User: The target is an ATPase: MAATDLSAPETTFVAEPGSHAATTTAVIAAPIENVWRAHVEPDLFVQWWGPAELTSRVETWEPTSGGSWRVVHIDPEGGEYGFRGVYHEVVPQERLIFTFEFEGMPGHVCLETHTFEAVEGGTRVTQHAVFQSVEDRDGMAESGMEAHAPVAMAQLQAVASSL

The starting minibinder is: SEERFAGLSPKEKERERLKEMVVKIKRLQRLIIKRRSPEETEGMTEDELNEYFFENLTNGAEIKISFYLGLFKKRVAELDEELQ

This is the structural model for those sequences.
């Protein structure tokens, strides 16, 4: 019997063949208020979304319907990697709907819906991503999302549980 | 610069710009993983470092970086076919 590693949240990843969508679900061992803050406060967001070896500069952060966001990661040699999007819906502690785009590959926009639900043991987070093509979705699945989502969610959990 | 692309068609320019981005992203991955795991990565070749990075992703941004690298490489391969 393999024991579950309690340091990483149990995570489910679904990417049905032929779909433009992929869904990641995890239960984060932290109160919903803290998990929400980790998503919408820029100084908390950059603590878990981004390689620790890079500097994160928050250029724009307007988490309201119609607001935009832009974060730039800076490597130790000064290379810059910009990510941006627009929020379409921000319902506190319930749902975020926003777009995601890497500025190095403009025109490849992903629509993300993140939902939050208080449950036994913490907060269930469901991340639903819709890509412009099945090819783009398959490429994201092939990037190691299923194998590495638990570790990525552990980073979120570490931030949210420390608040 | 645009000068080093002089004389290239639009598709040839696109291919060269994407190749440069592939090089840039692969180098970024190596910088990250060498700083994160200096003892584990000592002595690794560039290809081994990039493989190790892919096997040891820790956050959503790194997963997205791997995704975009894949898109760049796929588009370069398509352009290689079209331009041969």
């Amino acid at each position: 019997m393999a024991a579950t590693d309690l340091s990483a949240p149990e995570t489910t990843f679904v990417a049905e063949p032929g779909s433009h969508a992929a869904t990641t679900t995890a239960v984060i061992a932290a109160p919903i208020e803290n998990v929400w803050r980790a998503h919408v406060e820029p100084d908390l967001f950059v603590q878990w979304w981004g390689p620790a070896e890079l500097t994160s500069r928050v250029e724009t952060w307007e988490p309201t319907s119609g607001g935009s966001w832009r974060v730039v990661h800076i490597d130790p040699e000064g290379g810059e990697y910009g990510f941006r999007g627009v929020y379409h819906e921000v319902v506190p502690q319930e749902r975020l709907i926003f777009t995601f785009e890497f500025e190095g590959m403009p025109g490849h926009v992903c629509l993300e819906t993140h939902t939050f639900e208080a449950v036994e043991g913490g907060t269930r987070v469901t991340q639903h991503a819709v890509f412009q093509s099945v090819e783009d979705r398959d490429g994201m699945a092939e990037s190691g999302m299923e194998a590495h989502a638990p570790v990525a969610m552990a980073q979120l959990q570490a931030v949210a549980s420390s608040l | 610069s645009e000068e080093r692309f002089a004389g290239l068609s639009p598709k040839e320019k696109e291919r060269e710009r994407l190749k440069e981005m592939v090089v840039k992203i692969k180098r970024l991955q190596r910088l990250i993983i060498k700083r994160r795991s200096p003892e584990e990565t000592e002595g690794m070749t560039e290809d081994e470092l990039n493989e190790y990075f892919f096997e040891n992703l820790t956050n959503g941004a790194e997963i997205k970086i791997s995704f975009y690298l894949g898109l760049f490489k796929k588009r370069v391969a398509e352009l290689d076919e079209e331009l041969q």

Model: All structures and effects discussed here are computed predictions, untested by experiment.

User: Binder L28, in helix 1, rests against target L54, D75 and Y81. Does the L28→M design lose affinity?

Model: No, it gains predicted affinity and becomes the reference, the design to beat. Methionine touches the same three residues, so the contacts leave the gain unexplained.

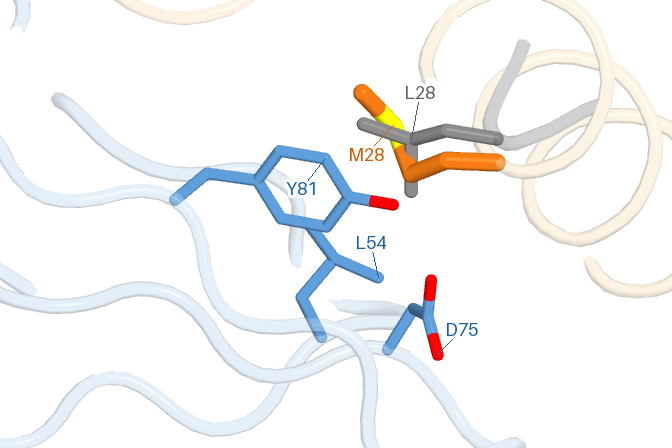
L28→M is shown with target L54, D75 and Y81, with the old side chain gray, the new one orange and the target blue. In every panel, a dashed line is a polar contact in that particular model; the description keeps to bonds found in a majority of the models.

User: Binder L31 touches target D75, P76 and E77, T58 meets target V151, and E62 lies against target P51 near E53. What do L31→H, T58→V and E62→V do to binding?

Model: They severely impair predicted binding and are dropped. No reliable complex emerges, and no single mutation can be blamed.

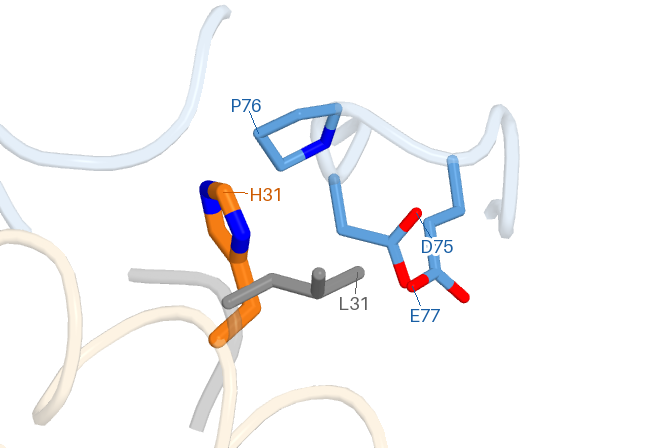
L31→H is shown with target D75, P76 and E77.

User: Binder Y68, in helix 3, contacts target F100, F102 and M105 and hydrogen-bonds to the F102 backbone. Is Y68→I worse at binding than the reference?

Model: Yes, it is predicted to be worse, so tyrosine stays. Isoleucine touches only F102, and its shorter reach and inability to form that bond probably both matter.

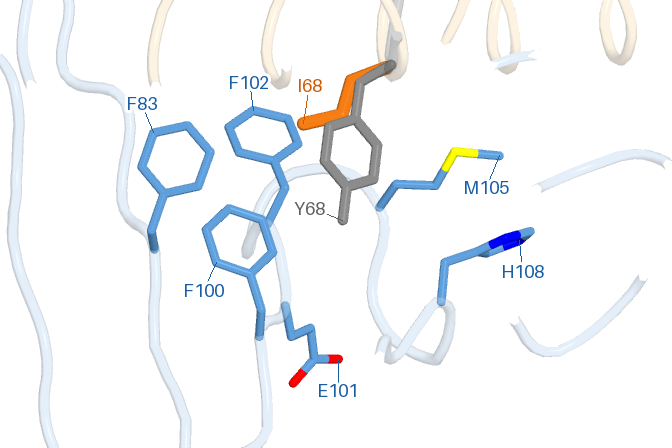
Y68→I is shown with target F100, F102 and M105.

User: Binder I32 touches target P51, E53 and L54; N59 touches target W49, G50 and P51; F72 touches target F102, G104 and M105. What consequence do I32→N, N59→I and F72→M have?

Model: Modelled binding becomes far weaker, and the reference stands. On the target, N32 keeps only E53, I59 meets P51 and Q155, and M72 loses G104. Lost nonpolar packing at position 32 may contribute, but is not isolated.

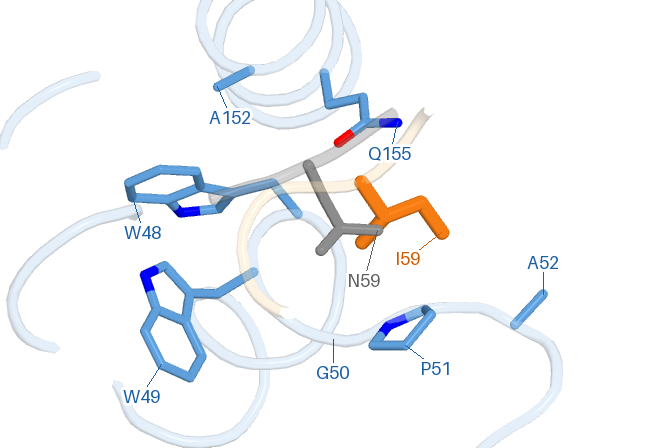
N59→I is shown with target W49, G50, P51 and Q155.

User: Does I32→Y alone, at that helix 1 contact with target P51, E53 and L54, lose affinity?

Model: Yes, predicted affinity falls sharply, so isoleucine stays. The binder cannot be placed reliably; perhaps the ring is too bulky for this target loop.

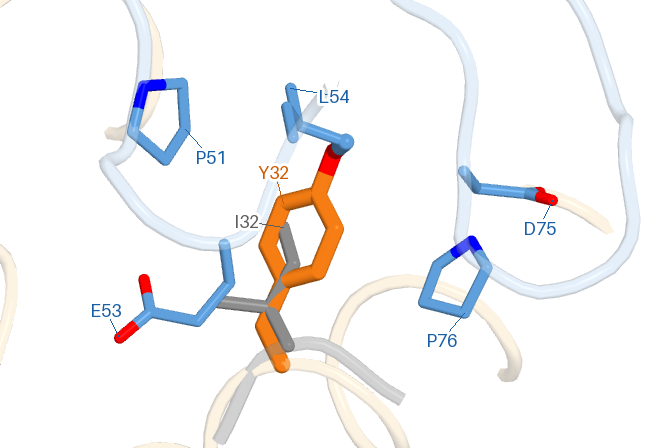
I32→Y is shown with target P51, E53 and L54.

User: Binder F54, in helix 2, touches target S143, and its backbone hydrogen-bonds to target H148. Briefly, F54→L and binding?

Model: Essentially no predicted effect, and the reference is kept. Leucine merely grazes H148, suggesting that the ring contributes little.

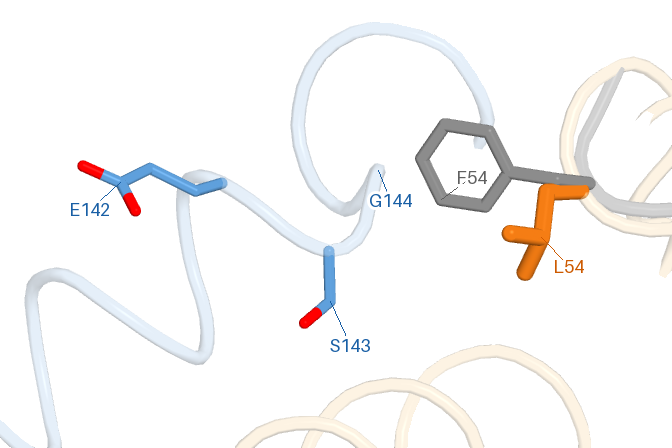
F54→L is shown with target E142, S143 and G144.

User: Binder N59 sits in a loop against target W49, G50 and P51. Is N59→D worse than the reference?

Model: Yes, its computed binding is worse, and it is set aside. Aspartate retains only G50. Its size resembles asparagine's, so the likely cost is a negative charge near the target's backbone carbonyls.

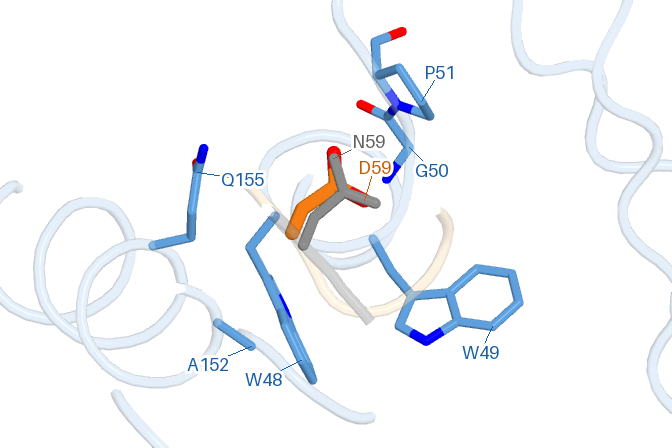
N59→D is shown with target W49, G50 and P51.

User: What consequence does N59→T have at the same spot?

Model: Predicted binding becomes stronger, and T59 joins M28 in the reference. Threonine touches target W49 and G50 and hydrogen-bonds to the W49 backbone. A compact, uncharged hydrogen-bond donor seems to suit this site.

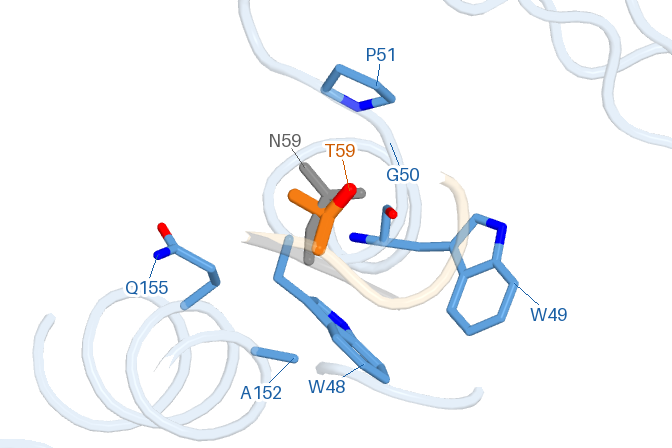
N59→T is shown with target W49, G50 and P51.

User: Binder R36 forms a salt bridge with target E53, E62 touches target P51, and I63 rests on target M145 and H148. Does a design with R36→F, E62→M and I63→N lose affinity?

Model: Yes, a large loss is predicted, with no dependable bound structure, so none is kept. Removing the bridging charge or making position 63 polar could each be costly.

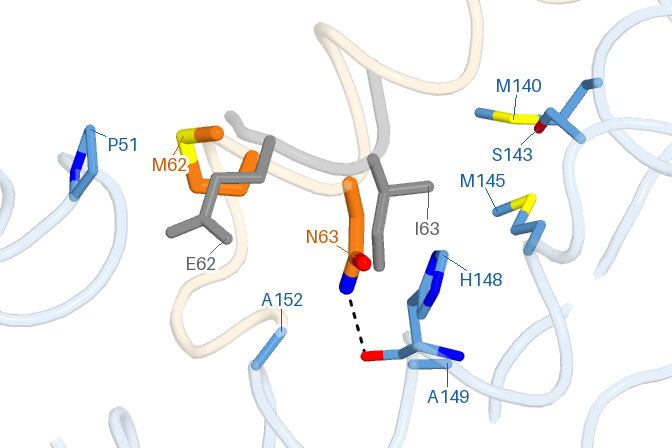
I63→N and E62→M are shown with target P51, M145 and H148.

User: In helix 3, binder A61 touches target W49, their backbones hydrogen-bonded. Y68 contacts target F102, M105 and H108, and F72 contacts target F102, G104 and M105. How do A61→F, Y68→E and F72→M affect binding?

Model: They improve predicted binding, and all three enter the reference. F61 keeps the W49 interactions and adds target P51, L54, H73, Y81 and F83. E68 touches F102 and hydrogen-bonds to H108 but loses M105, while M72 keeps its predecessor's partners. Filling the largely aromatic pocket around position 61 is a plausible benefit, though the three effects are not separated.

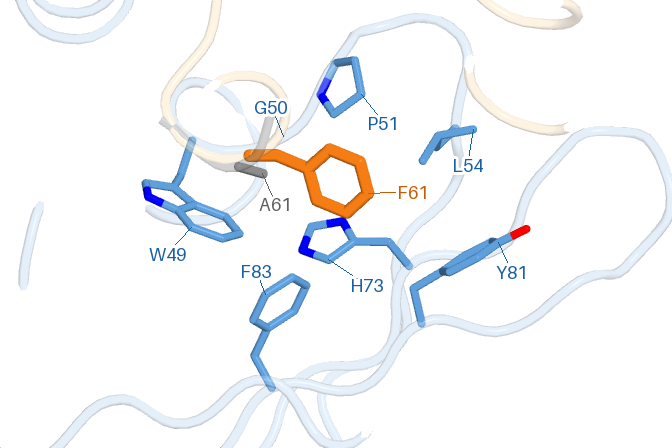
A61→F is shown with target W49, P51, L54, H73, Y81 and F83.

User: Binder F61 occupies that pocket, M28 touches target L54, D75 and Y81, and loop residue L57 touches target H148. Is M28→L with L57→Q and F61→G worse than the reference?

Model: Yes, it is expected to bind less well and is discarded. L28 keeps the same partners, and Q57 adds a hydrogen bond to the target's S143 backbone. G61 retains only the backbone bond to W49. Emptying the pocket probably hurts, as may returning to the less favored leucine at 28.

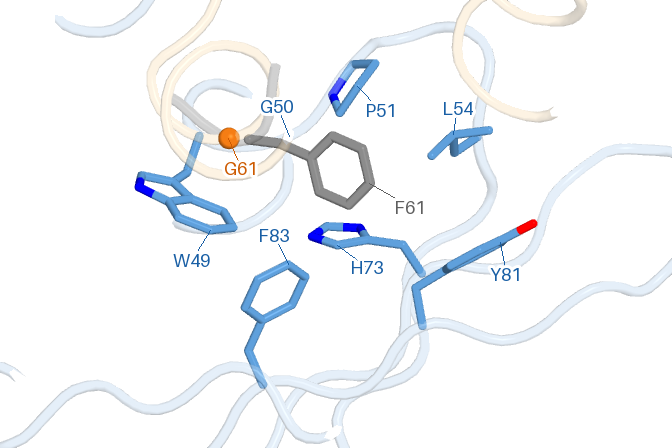
F61→G is shown with target W49, H73, Y81 and F83.

User: Binder R35, F54 and L57 touch target P76, S143 and H148, respectively. What follows from R35→Q, F54→L and L57→N?

Model: Modelled binding is about unchanged, so the reference stays. Q35 shifts to target E53, L54 only brushes H148, and N57 lies against H148, hydrogen-bonding through its own backbone. These positions appear tolerant.

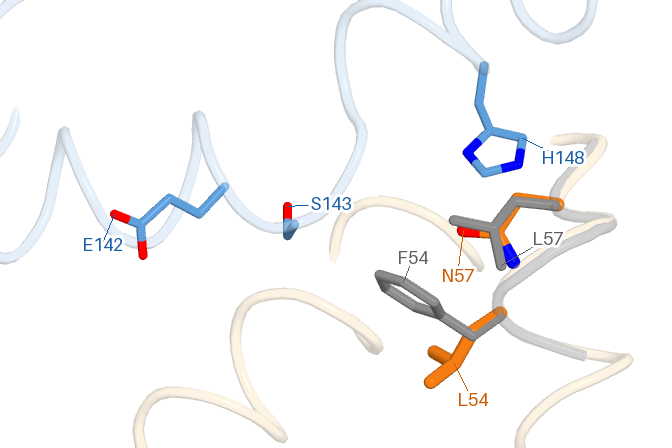
L57→N and F54→L are shown with target E142, S143 and H148.

User: Binder K24 touches target G79 and Y81 and hydrogen-bonds to the E80 backbone. R36 still pairs with target E53, and E62 meets target P51. Do K24→L, R36→D and E62→K cost affinity?

Model: Yes, predicted affinity drops greatly, and they are not kept. There is no trustworthy structure to inspect, but aspartate could repel E53, and leucine's side chain cannot hydrogen-bond.

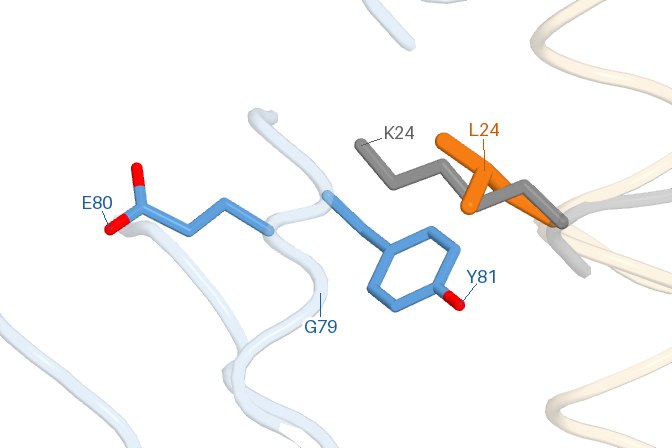
K24→L is shown with target G79, E80 and Y81.

User: Binder F61 sits among target W49, P51, L54, H73, Y81 and F83. Briefly, F61→M and binding?

Model: No appreciable effect is predicted, and F61 stays. Methionine loses L54 and Y81 but keeps the other four and the backbone bond, suggesting that a large nonpolar side chain suffices without a ring.

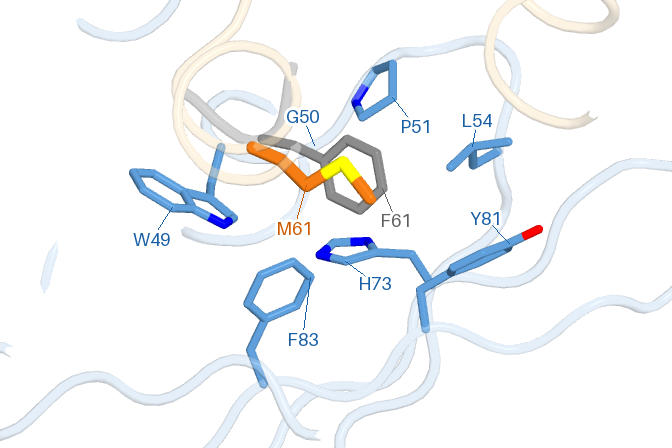
F61→M is shown with target W49, P51, H73 and F83.

User: Binder E2 has no lasting target contact, and M28 touches target L54, D75 and Y81. T58 meets target V151, with its backbone bonded to target Q155. Is E2→R with M28→A and T58→E worse than the reference?

Model: No, predicted binding is roughly equivalent, and the reference remains. R2 also finds no steady partner, A28 keeps only Y81, and E58 keeps V151. The contacts do not explain why shrinking residue 28 is tolerated here.

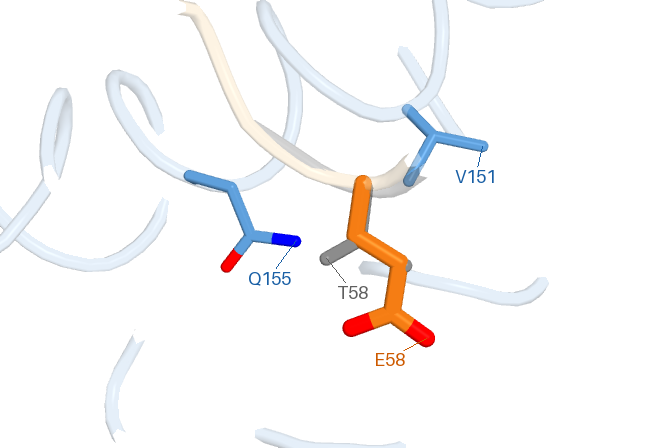
T58→E is shown with target V151 and Q155.

User: Binder I25 lies against target Y81 and F102, I32 against target P51, E53 and L54, and L57 against target H148. What consequence do I25→Q, I32→Q and L57→M have?

Model: Computed binding becomes much weaker, with no credible docked arrangement, so they are dropped. Putting polar amides at two largely nonpolar contacts may undermine the packing of helix 1.

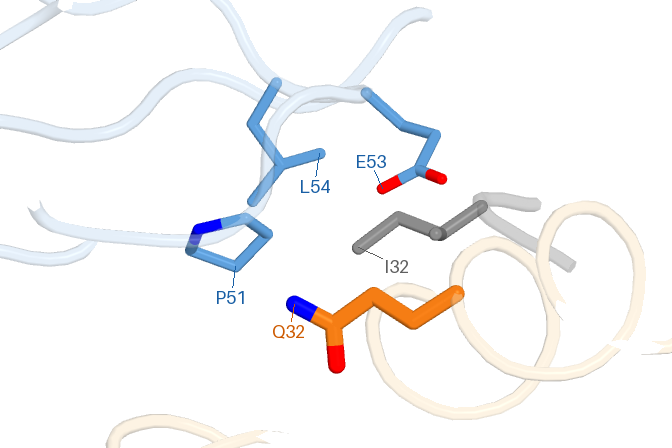
I32→Q is shown with target P51, E53 and L54.

User: Which design is best overall?

Model: The one carrying L28→M, N59→T, A61→F, Y68→E and F72→M, which is predicted to bind far better than the start: SEERFAGLSPKEKERERLKEMVVKIKRMQRLIIKRRSPEETEGMTEDELNEYFFENLTTGFEIKISFELGLMKKRVAELDEELQ

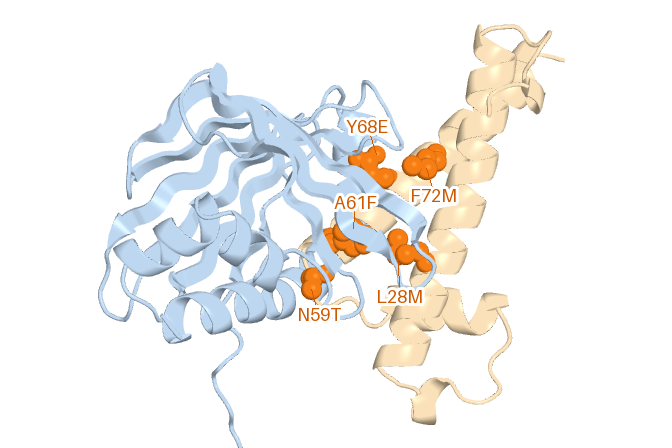
The final complex shows the target in pale blue, the binder in pale orange and the mutated side chains as orange spheres.

User: What does this target want from a binder?

Model: The predictions favor nonpolar packing from helices 1 and 3. Binder position 61 suits phenylalanine or methionine in the pocket by target W49 and F83. Isoleucine at 32 fits target P51 and L54, and every design replacing it fares far worse. Binder I25, I63, F67 and M72 extend this surface, though their individual contributions are unresolved. At 28, methionine is favored over leucine, yet alanine is tolerated in combination.

Among polar contacts, the predictions favor threonine at 59 and, less certainly, K24 by the target's E80 backbone and R36 opposite target E53. Position 68 seems to prefer a side chain that can hydrogen-bond near target F102 and H108. Binder positions 35, 54 and 57 allow some variation.

The changes to avoid are aspartate at 59, isoleucine at 68 and tyrosine at 32. On evidence from combined mutations only, the predictions also disfavor glycine at 61, polar amides at 25, 32 or 63, and replacing R36 or E62.